# Designing a minibinder for a Clp protease N-terminal domain-containing protein

An arginine on one of the target's helices offers a positive charge beside a largely hydrophobic site. The target is a Clp protease N-terminal domain-containing protein from *Candidatus* Accumulibacter, and the binder has 72 residues. All structures and binding effects here are computed, not measured.

Target sequence: MAKGEADALDVILGVAAEEAVQAGYTQITTAHLLIALSRFSEGQDSNHSVLFDELRGEFAALGINPRSFRRRLRGILGRREVRPGGDRIGRSARCKEVFVAAERAASEARETLTPVWLLRSVFMSLADVAPGAAVEGSEADDIPAEL

Starting binder: SEEERERLERKKRYYEAQLENARTNASVFEESYTGEGNPEAFRGYMEFFDRMAEKYERLIEEVEEELEELEA

The predicted pose of the binder on its target:
Amino acid sequence: MAKGEADALDVILGVAAEEAVQAGYTQITTAHLLIALSRFSEGQDSNHSVLFDELRGEFAALGINPRSFRRRLRGILGRREVRPGGDRIGRSARCKEVFVAAERAASEARETLTPVWLLRSVFMSLADVAPGAAVEGSEADDIPAEL
Amino acid sequence: SEEERERLERKKRYYEAQLENARTNASVFEESYTGEGNPEAFRGYMEFFDRMAEKYERLIEEVEEELEELEA
Repeated sequence: MAKGEADALDVILGVAAEEAVQAGYTQITTAHLLIALSRFSEGQDSNHSVLFDELRGEFAALGINPRSFRRRLRGILGRREVRPGGDRIGRSARCKEVFVAAERAASEARETLTPVWLLRSVFMSLADVAPGAAVEGSEADDIPAEL
Repeated sequence: SEEERERLERKKRYYEAQLENARTNASVFEESYTGEGNPEAFRGYMEFFDRMAEKYERLIEEVEEELEELEA
């Protein structure tokens, strides 16, 4: 199927979903978003060239090699046993909050939500790179949201 | 009470998870760093992760003190 005029954030989310499913996750975590962002920064799609350049520039300014970055993230996340079923997976609650925070931050800067704003929001939320030690769904009931 | 203890234990586990996230995010940044680019930008994120780790260390200590008082 030819690539249409898909929104860049939809493309990134699709890549993040792919990463999560291939790693055996049942939800898209904020770490999967980071992997997707690092892949998008190396994109060749002319439809998103300005956004690629912006994101590539952000990684370059940080001095972060995107390939090394996502390789390390994949290693930390590991692989889980995949349950085939064809079910689409959704974003984790934290993943949804990161999008909201990114849109808010971009709006406060009088900008639209871009991949760079999403990347910054994921970093500021502390990406879920150690979810196995942390995440028990019932424990979130009493814990206040962190910015 | 036992309910209060369970709530504090859940809170502590959440803070411990966030502490580990802060440390691991810093580790990923450091291992991916090329030494090029704007060192102030890189340092800014590293300092942020360190501040977050310190924040959660303190929150853990506070919860541990509350748990001790509950046991006393």

Two binder helices and their connecting loop form the interface. Each mutant is built on the best design so far and compared with it, and every edited residue is the binder's.

## The loop and its flanking helices

What does N38I do in the loop, where Asn38 makes a backbone hydrogen bond with target Ala61? It is computed to be strongly unfavorable, leaving no reliable binding pose. Isoleucine can make the same backbone bond, so this contact does not explain the result.

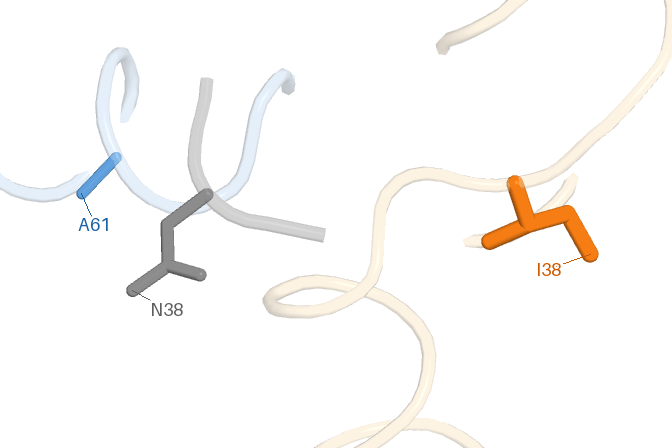
N38I overlaid on the earlier pose near target Ala61, with the old side chain gray, the new one orange and target residues blue. These views use one predicted model apiece and draw its polar contacts as dashes; only those that persist from model to model count as bonds in the text.

Is there room for A22Y, where Ala22 rests on target Leu126? The predicted loss is large, and no convincing complex forms. An aromatic ring may be too bulky for the space a methyl group fills.

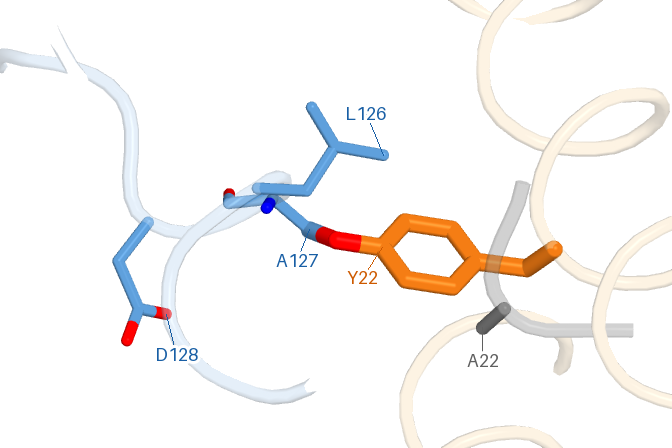
A22Y beside target Leu126, Ala127 and Asp128.

How does Y33E+G35A+F49G fare, given that Tyr33 packs on target Gly63, Gly35 grazes it, and Phe49 meets target Leu126? It is expected to hurt badly, with no dependable pose. Losing two aromatic rings could strip away packing, though no edit can be singled out.

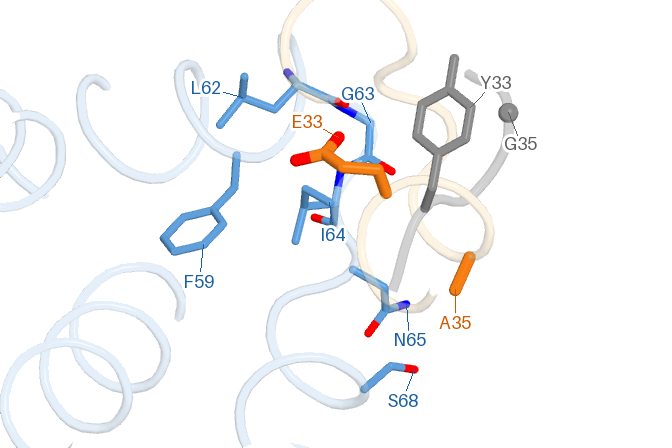
Y33E and G35A overlaid on the earlier pose near target Gly63, Ile64 and Asn65.

What about A17L+E36I+F49L, which changes light contacts with target Ala133 and Gly63, respectively, and the ring against target Leu126? The predicted effect is strongly negative, and the binder's placement becomes uncertain. Leucine may not replace Phe49 adequately, but the other edits could equally be responsible.

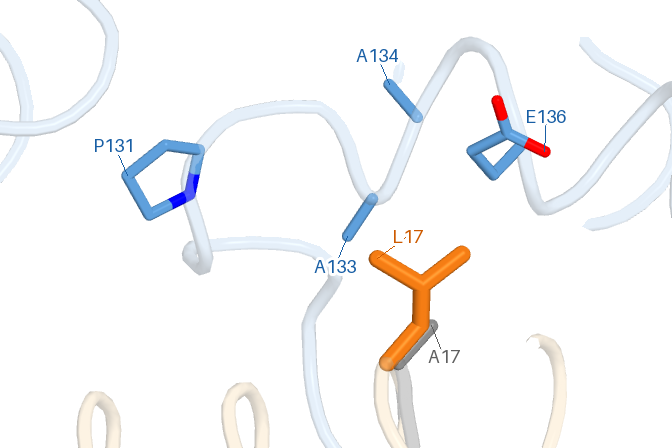
A17L near target Pro131, Ala133 and Ala134.

## The interface around Phe123 and Leu126 of the target

Can N25D stand in for Asn25, which hydrogen-bonds to the backbone of target Ala127? It is predicted to destabilize the complex severely, and no clear pose emerges. Aspartate lacks the amide's hydrogen-bond donor and probably brings a charge into hydrophobic surroundings.

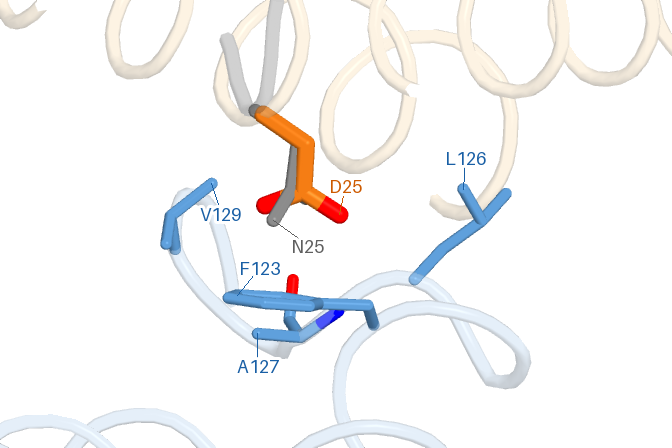
N25D overlaid on the earlier pose among target Phe123, Leu126, Ala127 and Val129.

What follows from E20P+N38P+F48Q, at residues that contact target Ala130, Ala61 and Met124, respectively? A large loss is predicted, without a trustworthy pose. Proline lacks a backbone NH and can disrupt a helix, while glutamine gives up aromatic packing; any of these changes could matter.

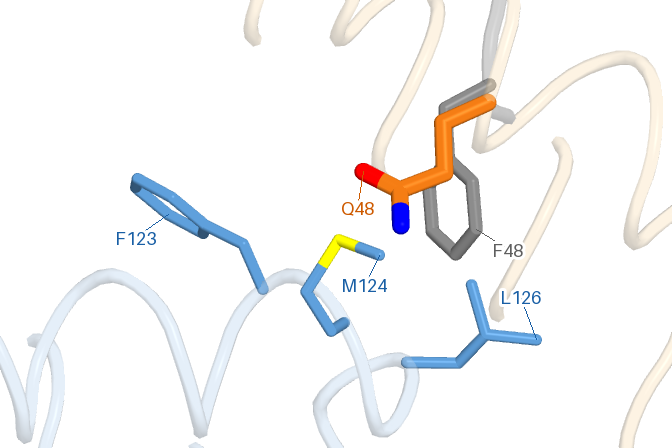
F48Q overlaid on the earlier pose near target Phe123, Met124 and Leu126.

How does N25L compare with Asn25 and its hydrogen bond to target Ala127? It is computed to be favorable and becomes the best design so far. Leu25 packs on target Phe123, Leu126 and Val129, suggesting that nonpolar contact is worth more here than the hydrogen bond. Elsewhere, binder Gln18 gains a hydrogen bond to the backbone of target Ser125, and binder Phe49 reaches target Phe123, while binder Arg13 loses its salt bridge to target Glu139.

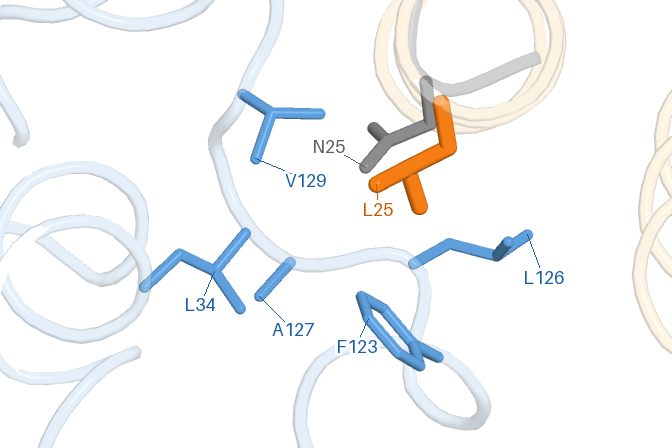
N25L among target Leu34, Phe123, Leu126, Ala127 and Val129.

What happens with L25W+A41L, which enlarges that leucine and an alanine only brushing target Ala61 and Leu62? The pair is expected to hurt greatly. Trp25 now meets target Leu34, Leu73 and Leu126, and Leu41 packs on target Ala61 and Leu62. The binder shifts, and its Gln18 loses hydrogen bonds to target Arg94 and Ser125. The bulky indole may force this movement, although it is not tested alone.

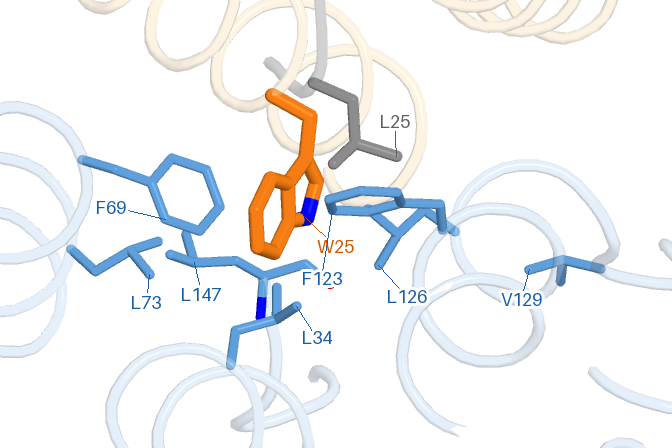
L25W near target Leu34, Leu73, Phe123 and Leu126.

Where does T24A+F29L+F48H lead, when Thr24 contacts target Ile76 and Val129, Phe29 target Ile64 and Phe123, and Phe48 target Met124? It brings a predicted loss and a shifted pose. Ala24 hardly reaches target Ile76, Leu29 keeps the same partners, and His48 touches target Met124 and Ala127. Smaller or more polar side chains probably cover this surface less well.

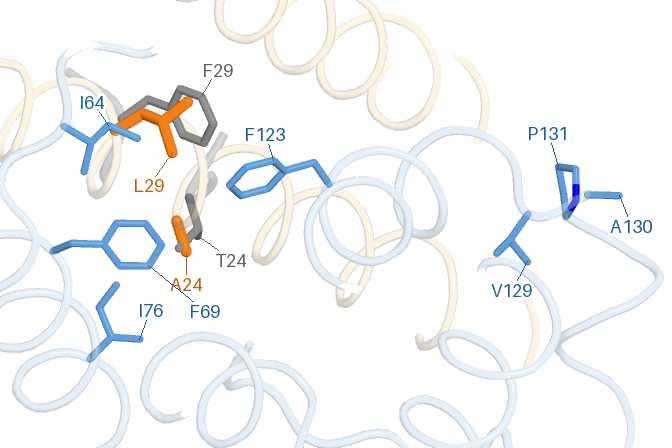
F29L and T24A near target Ile64, Phe69, Ile76 and Phe123.

## The target's Arg72 and neighboring surfaces

What comes of E31D+N38I+A41L, which alters Glu31's salt bridge to target Arg72, Asn38 beside target Ala61, and Ala41's faint contact with target Ala61 and Leu62? The predicted effect is positive, and all three edits are carried forward. Asp31 keeps the salt bridge, Ile38 keeps the backbone bond, and Leu41 packs on both target residues. As the pose shifts, binder Ser27 hydrogen-bonds to target Arg72 and binder Tyr14 to the backbone of target Asp128.

No single edit earns the credit. N38I alone gave a large predicted loss in the starting design, so its effect seems to depend on context.

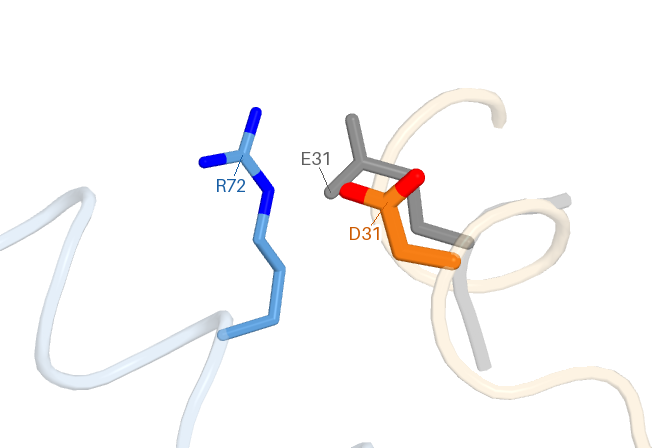
E31D beside target Arg72.

How does the complex respond to Y33F+M52K, where Tyr33 lies on target Gly63 and Met52 on target Leu126 and Ala127? The computed effect is very unfavorable, with no settled pose. Lysine's charge may suit those nonpolar partners poorly, though losing the tyrosine hydroxyl could also matter.

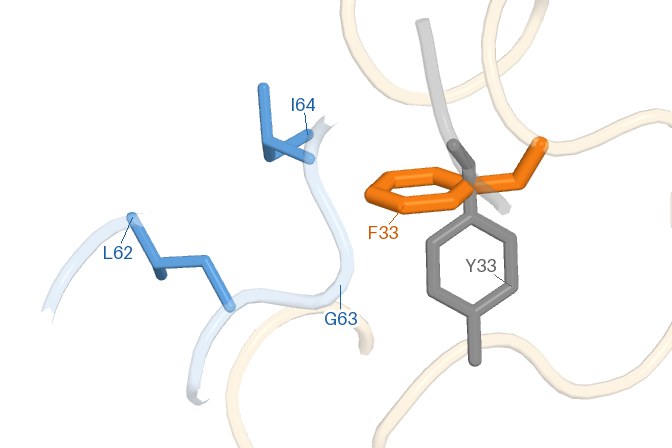
Y33F overlaid on the earlier pose near target Leu62, Gly63 and Ile64.

What does F29L+M52F do to Phe29's packing on target Ile64, Phe69 and Phe123, and Met52's on target Leu126 and Ala127? It is predicted to destabilize the complex. Both new residues keep those partners, but binder Tyr14 loses its hydrogen bond to target Asp128, and binder Ala22 leaves target Leu126. Shape may matter as well as hydrophobicity. Both mutants containing F29L show predicted losses, yet neither isolates it.

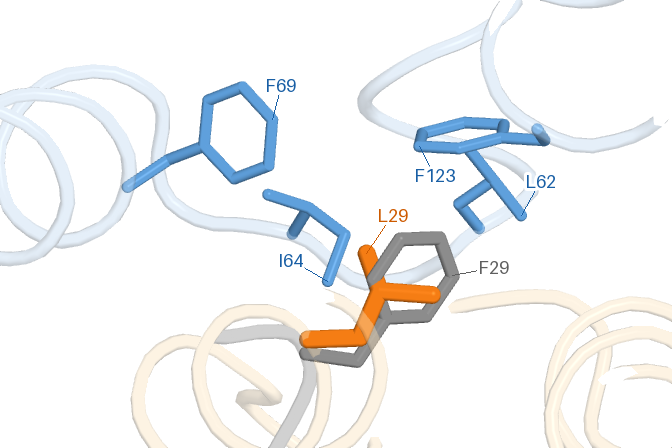
F29L among target Leu62, Ile64, Phe69 and Phe123.

And A22M+D31Y+Y33T, at residues touching target Leu126, Arg72 and Gly63, respectively? A steep loss is predicted, and the binder finds no credible placement. The mutant removes a salt bridge and a loop aromatic, and it may crowd position 22, as tyrosine seemed to.

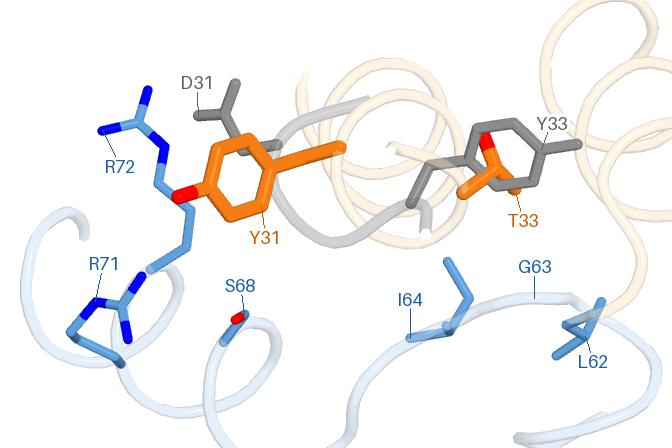
Y33T and D31Y overlaid on the earlier pose near target Gly63, Ser68 and Arg72.

What is the effect of D31N+F42I, with Asp31 paired to target Arg72 and Phe42 against target Ile64? It is expected to hurt substantially, leaving the pose unresolved. Neutral asparagine cannot form the salt bridge, and isoleucine may not reach as far as the ring; their contributions cannot be separated.

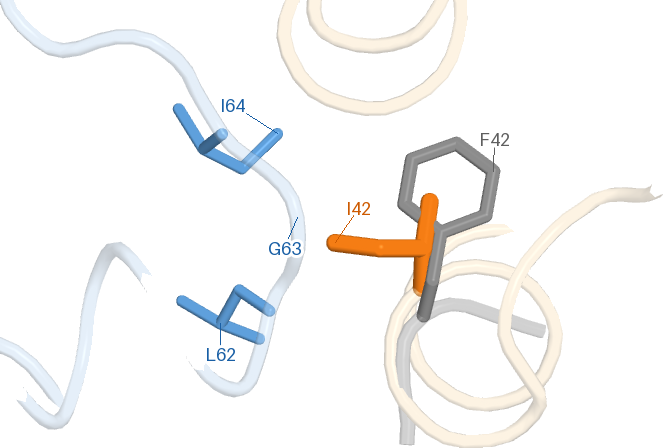
F42I overlaid on the earlier pose near target Leu62, Gly63 and Ile64.

## The flanks of the interface

Does G44A matter at a second-helix position with no consistent target contact? The predicted effect is neutral, so glycine stays. Alanine generally suits helices better, but it makes no lasting contact here either.

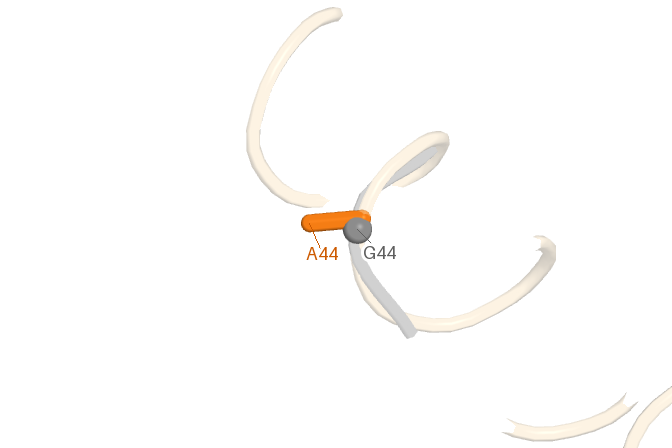
G44A, with no target residue close enough to draw.

What does A17I+E20W change, now that Ala17 has no regular partner and Glu20 rests on target Pro144? Predicted binding is about the same, and the edits are not kept. Ile17 reaches target Ile143, and Trp20 packs on target Ile76, Glu146 and Leu147. Binder Tyr14 and Tyr56 both lose hydrogen bonds to the backbone of target Asp128, which may cancel the added packing.

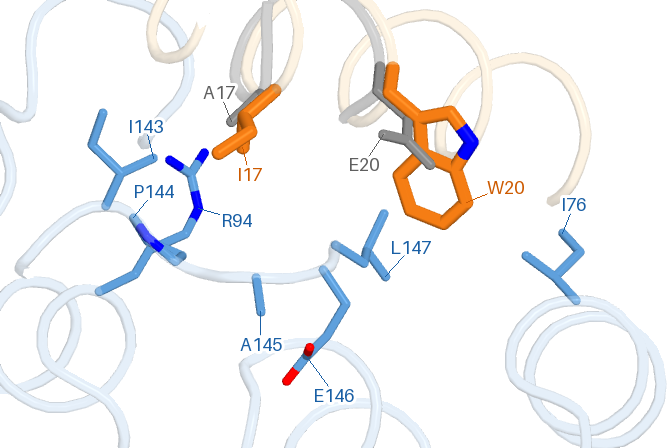
E20W and A17I near target Ile76, Ile143, Glu146 and Leu147.

How about N21W+Y45W, where Asn21 packs on target Leu147 and hydrogen-bonds to its backbone, and Tyr45 covers target Leu62 and Phe123? The pair is computed to make little difference and is left behind. Trp21 moves to target Ala31, Leu34 and Leu126, while Trp45 adds target Met124. The new packing perhaps only repays the lost hydrogen bond.

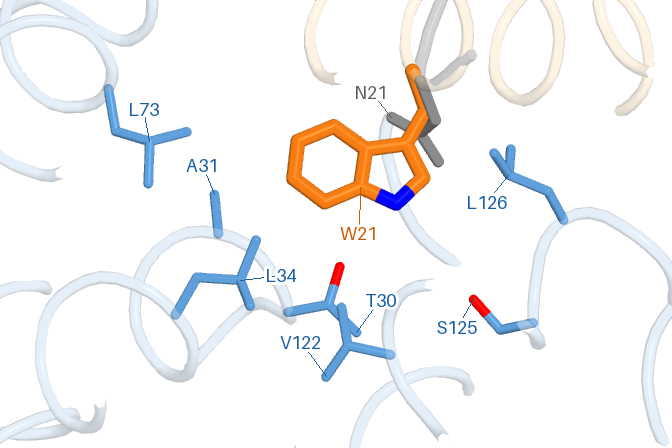
N21W near target Ala31, Leu34 and Leu126.

What does S32T+A72E offer, given that Ser32 packs on target Ile64, Ser68 and Phe69 and shares a backbone hydrogen bond with target Asn65, while binder Ala72 has no steady contact? It yields a predicted gain, and both edits are kept. Thr32 retains the backbone bond and the contacts with target Ser68 and Phe69, and binder Glu72 stays off the interface. Binder Tyr56 gains target Val129, while binder Lys55 loses a hydrogen bond to target Ala127. Threonine's methyl may fit more snugly, but the contacts give no clear explanation.

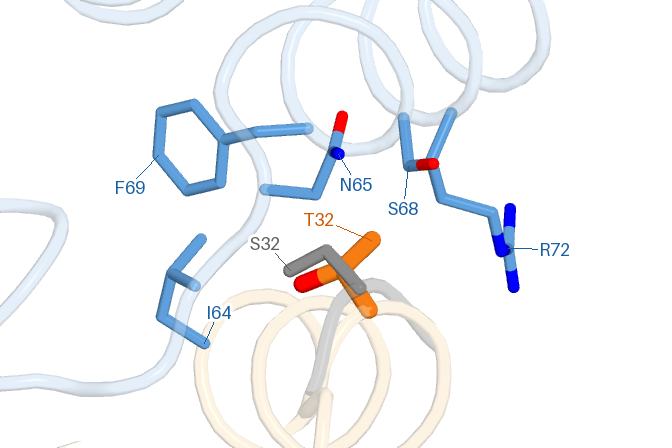
S32T among target Ile64, Asn65, Ser68, Phe69 and Arg72.

## What the target wants from a binder

The best design overall carries N25L+E31D+S32T+N38I+A41L+A72E. It has a confidently modelled interface and a large predicted gain over the start.

Final binder: SEEERERLERKKRYYEAQLENARTLASVFEDTYTGEGIPELFRGYMEFFDRMAEKYERLIEEVEEELEELEE

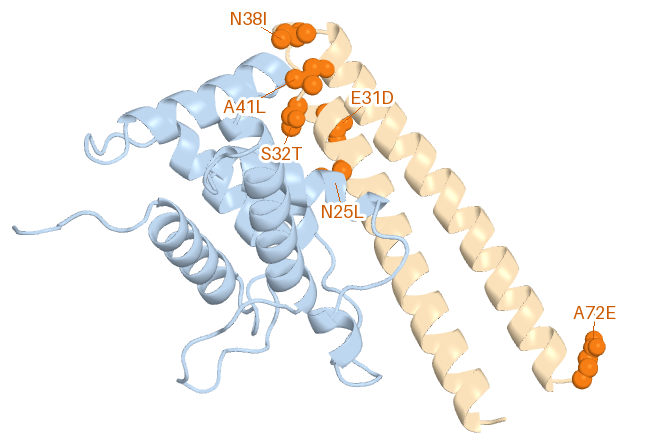
The final complex, with the target pale blue, the binder pale orange and side chains that differ from the start as orange spheres.

The predictions favor a close-fitting hydrophobic center against target Phe123 and Leu126. Binder Leu25 has the clearest support, with a small Ala22 nearby. Binder Val28, Phe29, Leu41, Phe42, Tyr45, Phe48, Phe49 and Met52 extend the nonpolar face, though none of these positions is tested singly.

Around that center, the favored design keeps an acid at binder position 31 for target Arg72. Binder Thr32, Thr34 and Ile38 make backbone hydrogen bonds with target Asn65, Gly63 and Ala61, with binder Tyr33 resting on that glycine. At the other end, binder Tyr14, Gln18 and Tyr56 hydrogen-bond to the target backbone between Ser125 and Asp128.

The predictions argue against bulk at binder position 22 and a negative charge at 25. With less certainty, they also disfavor tryptophan at 25, lysine at 52, prolines in the interface, removing the acid at 31 and shrinking the aromatic side chains.